Editing a minibinder against adenylate kinase

A lysine in a glycine-rich, phosphate-binding loop is the signature residue of this site on adenylate kinase from Sophophora. The binder is a helical protein of 66 residues. All structures and effects on binding described here are computed, and none comes from an experiment.

Target: MSTPIVWVIGAPCSGKGTQSEKIAQKYGFKHIDPIFLVDKEIDTHTPAGKKFQEMRLGGQEVPLAEMLPLIEKEVMGNRGGLQGLVIDGYPSNLQEAKVLEQRLGPPDMIISLDVQDDITSRRTSRAGSVGRVSVAEHRGSTQPILKNYARVTLQVNGEEEPDKIFDVIAEHMDGLVKNRKKIQIGR

Starting binder: DDEDYRRARYLLATFRFYFRRHGDDDYYLRRFFNYNPSLFRRLLRRFRDDRDFRDLFDYLDRRFNR

Predicted starting complex, target first:
């Protein structure tokens, strides 16, 4: 598959969804939100959806490997018109990165949105007992991704205003899209 | 047993799942909340004696209602 693939990762509160949607709208990329695809499966009451619902009730995360068929179905549903994929919030660790790469192809860019731990901790603590997150755990699980994919990784300050963050992202995305057009013309 | 309690547990589990990954990002919170806001209010208010449901209700109310 020659469709460009962008991964957007970052700690909780880093603005992943906001930036993923901005990429999708500006460049005609498909915004892939795997958690939302799981929700849709649950809402349609399929056998897989029933399994996902029980896992969620039990405090278990749906493995990325089980989300991949949903992602592939979404891609197939838009095939004639896709300019690229932006995958939102995944992978969350190196194992998931390898699985995602194996099934969908290597990423052309990884956007890592960085925020300071104290900001994230303050903002998530406002949700009381339901808002517990571990920023350190998130960093521990995603650092191997940044190391292993350093060549295609753009680290961006997620604490800036969303439009300023997107200006940095767009600068690099413009280059990615421009290079793909050159390749297609030269064929 | 109580269908409303099972629905409320599902809402709580779903919110925790979203929040663990995304935190307070408006994109995800608005998608989660807009799914069925009247159901959210009814169920979370009904079970507010439980700390988790009360905290979720108060958080969503502060964020999106007032």
């Amino acid at each position: 598959m020659s469709t460009p693939i962008v991964w957007v990762i970052g700690a909780p509160c880093s603005g992943k969804g906001t930036q993923s949607e901005k990429i999708a709208q500006k460049y005609g990329f498909k915004h892939i939100d795997p958690i939302f695809l799981v929700d849709k499966e649950i809402d349609t009451h399929t056998p897989a959806g029933k399994k996902f619902q029980e896992m969620r009730l039990g405090g278990q995360e749906v493995p990325l490997a089980e989300m991949l068929p949903l992602i592939e179905k979404e891609v197939m549903g838009n095939r004639g018109g896709l300019q690229g994929l932006v995958i939102d919030g995944y992978p969350s660790n190196l194992q998931e990165a390898k699985v995602l790469e194996q099934r969908l192809g290597p990423p052309d860019m990884i956007i890592s949105l960085d925020v300071q731990d104290d900001i994230t901790s303050r903002r998530t603590s406002r949700a009381g007992s339901v808002g517990r997150v571990s920023v350190a755990e998130h960093r521990g699980s995603t650092q191997p991704i940044l190391k292993n994919y350093a060549r295609v990784t753009l680290q961006v300050n997620g604490e800036e205003e969303p439009d300023k963050i997107f200006d940095v992202i767009a600068e690099h995305m413009d280059g990615l899209v421009k290079n793909r057009k050159k390749i297609q013309i030269g064929r | 047993d109580d269908e409303d309690y099972r629905r409320a547990r599902y809402l709580l589990a779903t919110f925790r799942f979203y929040f663990r990954r995304h935190g307070d990002d408006d994109y995800y919170l608005r998608r989660f909340f807009n799914y069925n806001p009247s159901l959210f209010r009814r169920l979370l208010r009904r079970f507010r004696d439980d700390r988790d449901f009360r905290d979720l209700f108060d958080y969503l109310d502060r964020r999106f209602n007032r």

Each round edits the reference, the best design so far, which changes only when an edit improves on it. Edited residues are the binder's, and the partners they touch are the target's.

Q: Round 1 tries Y35L in the second helix, where Tyr35 hydrogen-bonds to Asp43. Does the edit weaken predicted binding?

A: No, predicted binding is about the same, and the reference stays. Leucine loses the hydrogen bond and only grazes the target's Phe36, so that bond appears dispensable.

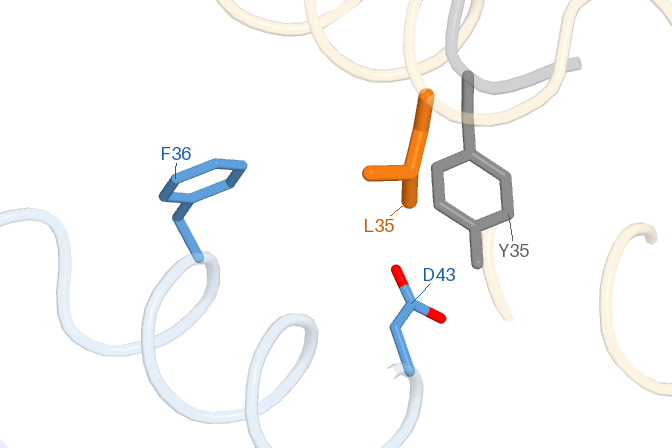
Y35L beside the target's Phe36 and Asp43, with the old side chain gray, the new one orange and target residues blue. In every panel, a dashed line is a polar contact in that particular model; the text follows the consensus of the predictions, so the two can differ.

Q: Round 2 tries Y27R. Tyr27 lies against Gly17, Glu21 and His31, hydrogen-bonding to the histidine. Is predicted binding increased, decreased or unchanged?

A: Decreased. Arginine keeps Gly17 and forms a salt bridge with Asp88, but loses Glu21 and His31. The new charge pair probably cannot replace the fit of the ring and its hydroxyl.

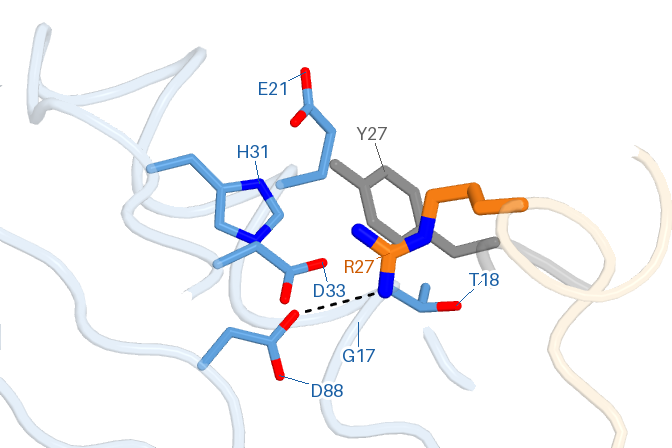
Y27R with the target's Gly17, Glu21, His31 and Asp88.

Q: Round 3 tries R21W in the first helix. Arg21 pairs with Glu61, rests on Ile35 and Tyr90, and hydrogen-bonds to Tyr90 and, through the backbone, Lys16. Is binding predicted to stay intact?

A: No, predicted binding is impaired, and the binder cannot be placed with confidence. A rigid, uncharged indole may be a poor substitute for a flexible chain that reaches several polar partners.

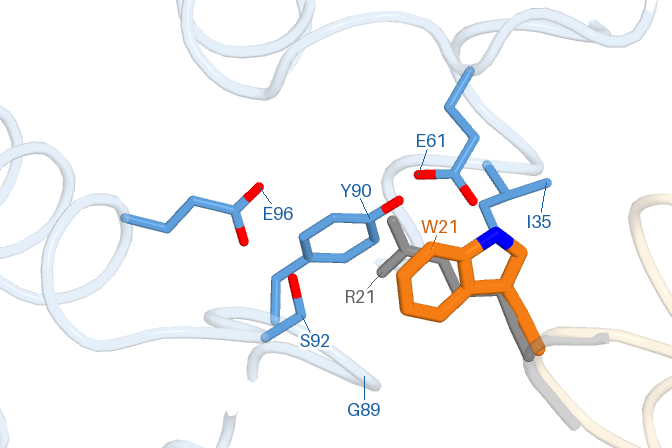
R21W with the target's Ile35, Glu61 and Tyr90.

Q: Round 4 tries R16Q/R21Y/Y59F. Arg16 brushes Ser129 and Val130, Arg21 holds the network just described, and Tyr59 rests on Arg126 and Ala127. Is the result a weaker binder in the prediction?

A: Yes, it is predicted to be weaker. Gln16 has no lasting partner, and Phe59 keeps only Ala127. Tyr21 hydrogen-bonds to Glu61 but gives up the salt bridge and Tyr90. Losing Arg21 is a plausible cause, given round 3, though three edits share the result.

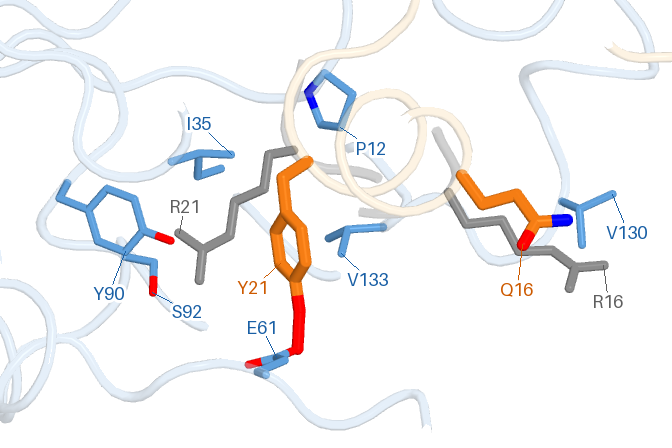
R21Y and R16Q with the target's Ile35, Glu61, Tyr90 and Val130.

Q: Round 5 tries D52E in the fourth helix, where Asp52 hydrogen-bonds to Ser129. Does predicted binding rise, fall or hold?

A: It holds, so the edit is not kept. The longer glutamate merely skims Ser129 and Val130, suggesting that the original bond contributes little.

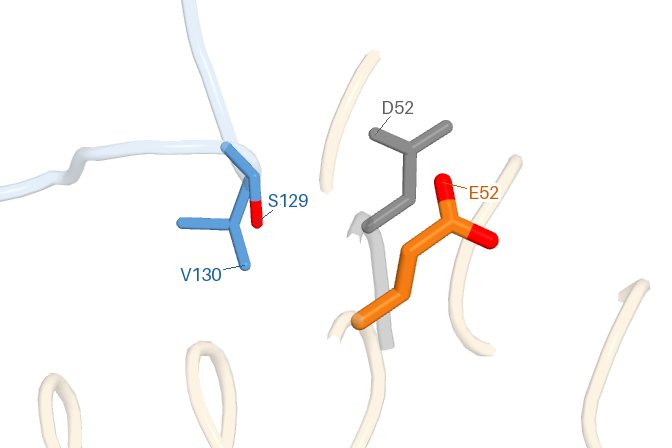
D52E with the target's Ser129 and Val130.

Q: Round 6 tries Y10D/R31P/R51K. Tyr10 sits on Ile42, Gln53 and Leu57, Arg31 pairs with Asp33 and leans on Phe36, and Arg51 touches Ser129. Do the edits leave predicted binding intact?

A: No, they impair it, and no reliable bound arrangement emerges. Aspartate puts a charge by a largely nonpolar patch, while proline removes a salt bridge and may break the second helix. Either could be responsible.

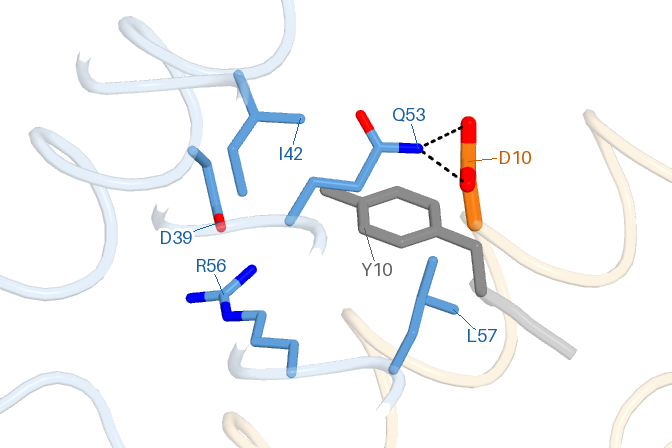
Y10D with the target's Ile42, Gln53 and Leu57.

Q: Round 7 tries Y10L/H22F/D55T. Tyr10 covers the same patch, His22 touches Ile35 and shares a backbone hydrogen bond with Cys13, and Asp55 hydrogen-bonds to Ser129. Is binding expected to weaken?

A: No, it is predicted to strengthen, and this design becomes the reference. Leu10 lies on Gln53, Arg56 and Leu57. Phe22 keeps the histidine's contacts and adds Lys16, while Thr55 meets Val130. All three may offer better nonpolar packing, but none can be credited alone.

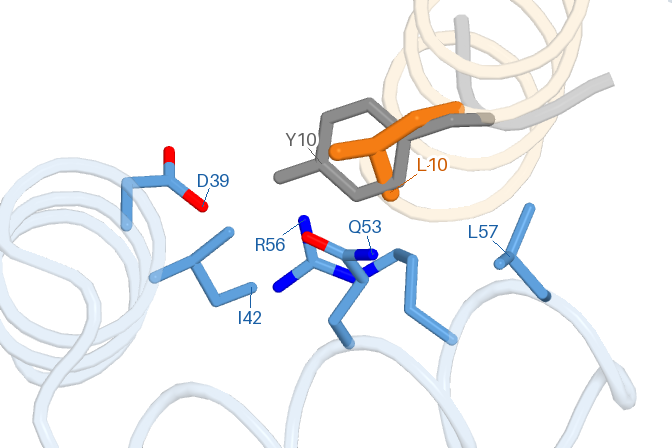
Y10L with the target's Gln53, Arg56 and Leu57.

Q: Round 8 tries R20E. In this reference, Arg20 forms a salt bridge with Glu137. Is predicted binding increased, decreased or unchanged?

A: Essentially unchanged, and the reference stays. Glutamate loses the bridge and lightly touches Pro12, Arg132 and Val133. Tolerance of a charge reversal suggests that this pairing matters little.

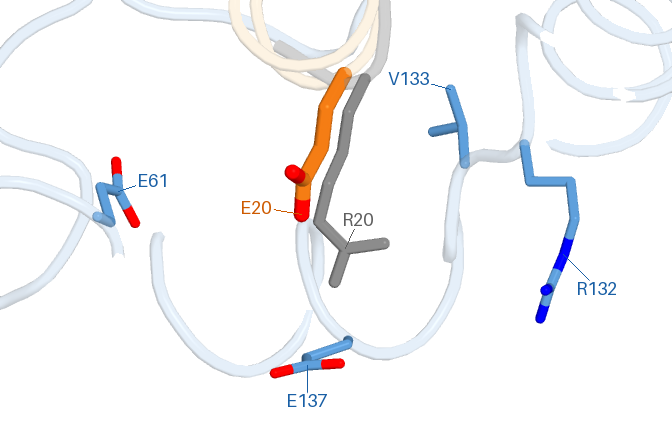
R20E with the target's Arg132, Val133 and Glu137.

Q: Round 9 tries F17W. Phe17 nestles against Ile35, Arg56 and Glu61. Does predicted binding survive intact?

A: No, it is impaired. Tryptophan keeps Arg56 and Glu61 but loses Ile35, and the binder's Arg21 swaps a hydrogen bond to Gly89 for one to Ser92. The larger ring probably fits less well and shifts its neighbours.

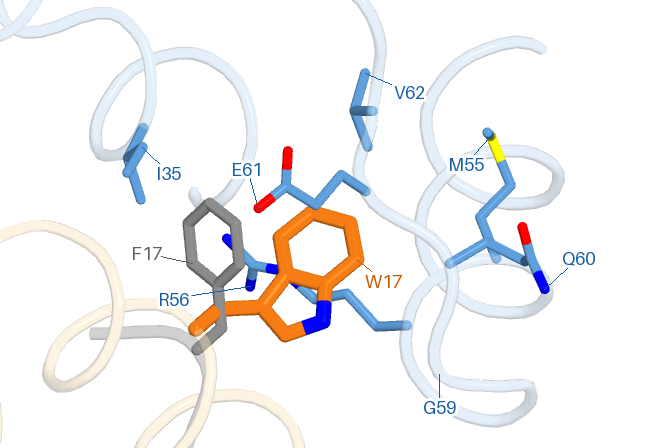
F17W with the target's Ile35, Arg56 and Glu61.

Q: Round 10 tries Y59L, where Tyr59 rests on Arg126 and Ala127. Does this make a weaker binder in the model?

A: Yes, it is modelled as weaker. Leucine finds no lasting partner, and the binder's Asp24 and Asp25 lose their packing against the target's Cys13 and Gly15. Tyrosine's reach may help seat the binder.

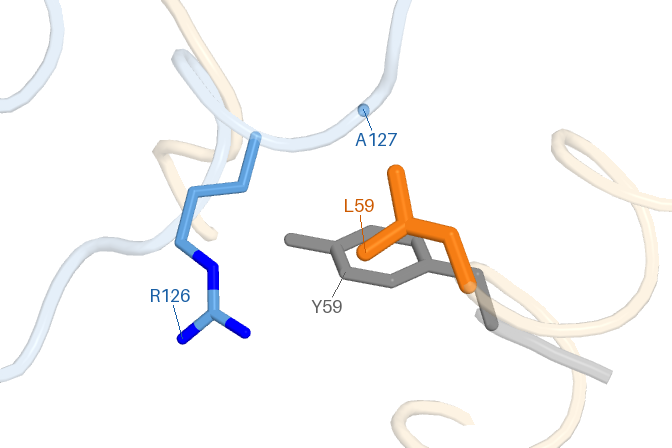
Y59L with the target's Arg126 and Ala127.

Q: Round 11 tries R62E. Arg62 only grazes Arg126. Does predicted binding rise, fall or hold?

A: It holds, and the edit is not kept. Glutamate packs against Arg126 and forms a salt bridge with it. Water may compete too well at this edge for the pair to add much.

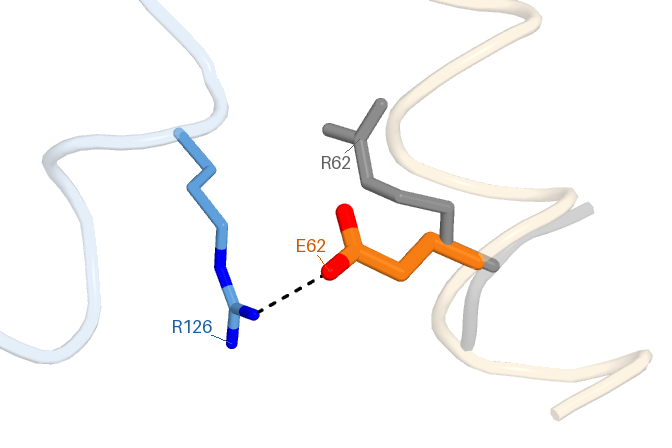
R62E with the target's Arg126.

Q: Round 12 tries F19M. Phe19 contacts Thr124, Ala127 and Gly131. Is binding predicted to stay intact?

A: Yes, and it is predicted to improve, making this the reference. Methionine settles against Ala127 and Val130. In the second helix, Tyr28 regains a hydrogen bond to the target's Gly17 backbone and Tyr35 reaches its Phe36, though some contacts elsewhere disappear. A flexible side chain may let the helices seat better.

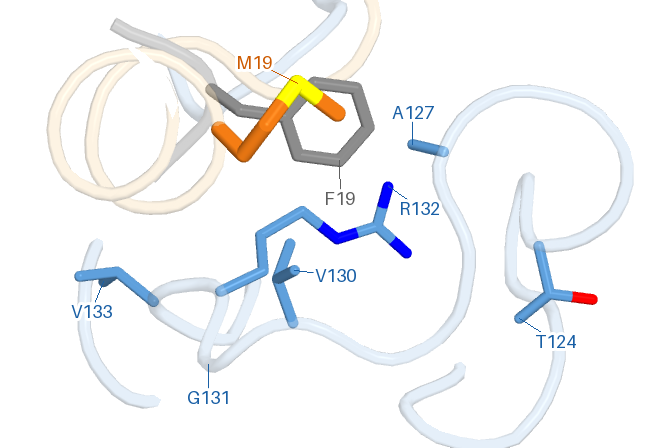
F19M with the target's Thr124, Ala127, Val130 and Gly131.

Q: Round 13 tries A8L in the first helix, where Ala8 has no regular target partner. Does the edit weaken predicted binding?

A: No, it strengthens it, and the edit joins the reference. Leucine also stays clear of the target, so contacts do not explain the gain. Better packing within the binder is one possibility.

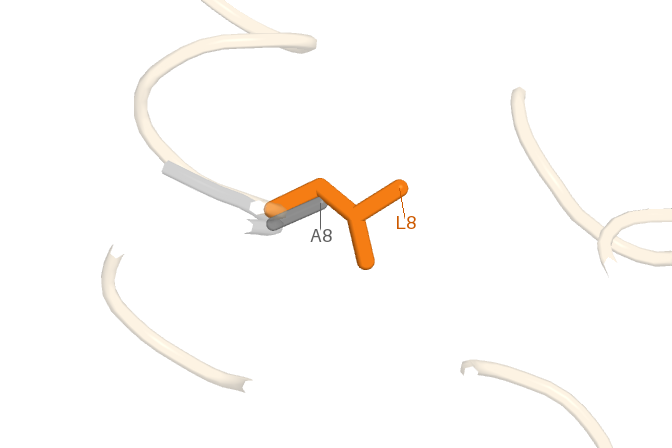
A8L, with no target residue close enough to draw.

Q: Round 14 tries N36F. Asn36, in a loop, brushes Asp43. Is predicted binding increased, decreased or unchanged?

A: Decreased. Phenylalanine likewise only brushes Asp43, and the binder's Tyr18 loses its packing against the target's Asp39. The contacts explain little, though the loop may prefer asparagine's backbone geometry.

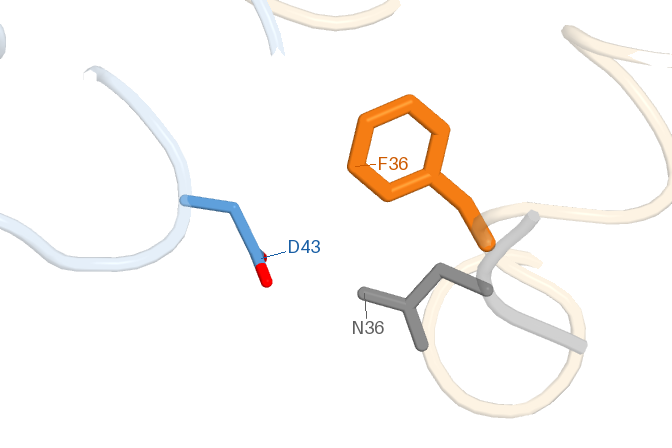
N36F with the target's Asp43.

Q: Round 15 tries Y18R. Tyr18 lies on Ile35 and Asp39 and hydrogen-bonds to the aspartate. Does the edit leave predicted binding intact?

A: No, predicted binding falls sharply. Arginine forms a salt bridge with Asp39 but loses the packing on both residues. As in round 2, a charge pair seems a poor trade for a well-seated tyrosine.

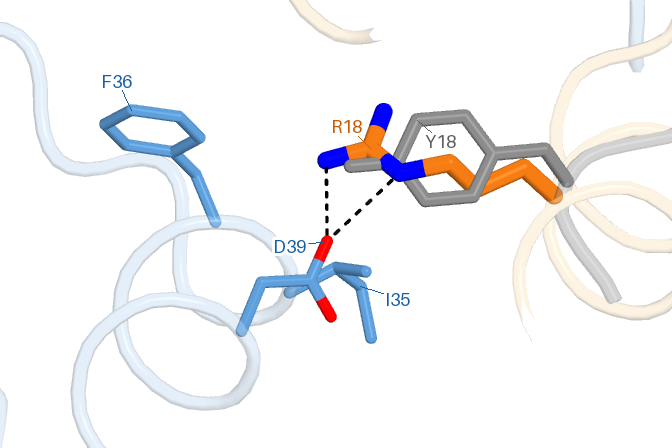
Y18R with the target's Ile35, Phe36 and Asp39.

Q: Round 16 tries Y28I/R31H/Y35I. Tyr28 lies against Lys16, Gly17 and Asp88, hydrogen-bonding to the last two. Arg31 engages Asp33 and Phe36, and Tyr35 engages Phe36, Lys40 and Asp43. Is binding expected to weaken?

A: Yes, it is predicted to be far weaker. None of the three shorter side chains holds a target contact. Since position 35 tolerated leucine earlier, Tyr28 and Arg31 are the likelier losses, although neither is tested alone.

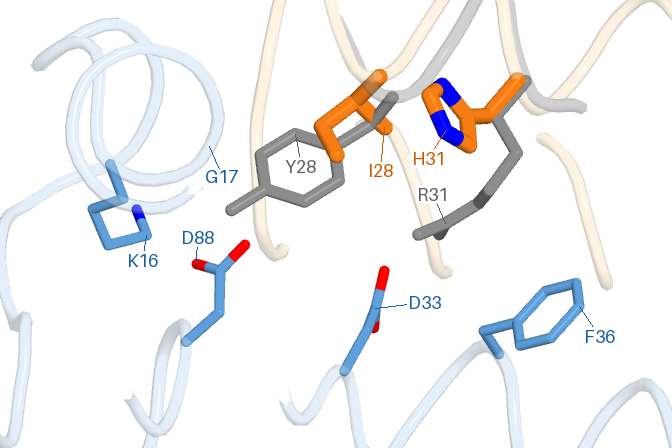
Y28I and R31H with the target's Lys16, Gly17, Asp33, Phe36 and Asp88.

Q: Round 17 tries T14S, where Thr14 hydrogen-bonds to Arg56. Does predicted binding rise, fall or hold?

A: It holds, and the reference stays. Serine keeps the hydrogen bond, so threonine's methyl group appears unnecessary.

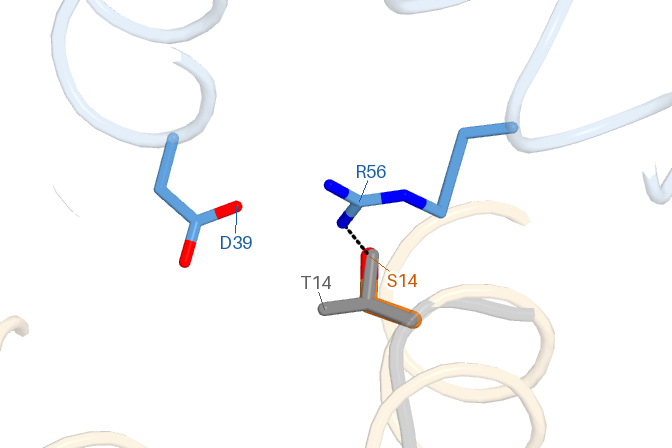
T14S with the target's Asp39 and Arg56.

The best design is the one from round 13, carrying A8L/Y10L/F19M/H22F/D55T. It is predicted to bind far better than the start, with a confidently modelled interface.

Final binder: DDEDYRRLRLLLATFRFYMRRFGDDDYYLRRFFNYNPSLFRRLLRRFRDDRDFRTLFDYLDRRFNR

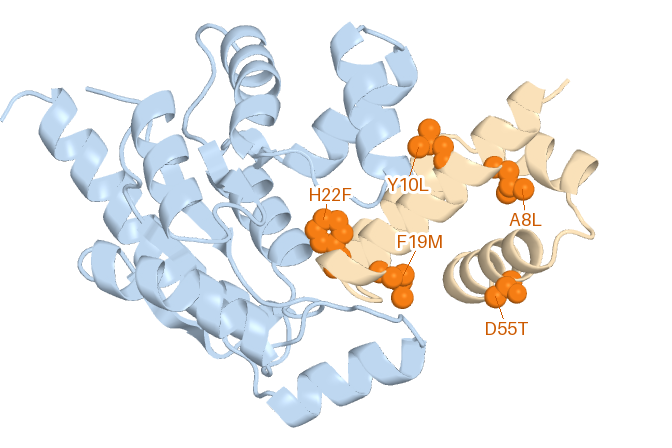
The final complex, with the target pale blue, the binder pale orange and side chains that differ from the start as orange spheres.

The predictions favor a binder whose first two helices carry the interface. On the first, they favor Phe17 and Tyr18 against the target's Ile35, with the tyrosine hydrogen-bonding to its Asp39, and Arg21 reaching its Gly89 and Tyr90. Nonpolar Leu10 and Phe22 belong to an improved combination, and either small hydroxyl side chain serves at position 14. Flexible Met19 and Leu8 each help, although neither is a steady contact in the final model.

On the second helix, the predictions favor Tyr27 against the target's His31 and, less certainly, Tyr28 by its Asp88 and Arg31 by its Asp33. Farther along, tyrosine is preferred to leucine at 59, while binder positions 20, 35, 52 and 62 tolerate the changes tried. The predictions disfavor trading the seated tyrosines at 18 and 27 for arginine, putting tryptophan at 17 or 21, placing phenylalanine at 36, and shortening the second helix's contact residues together.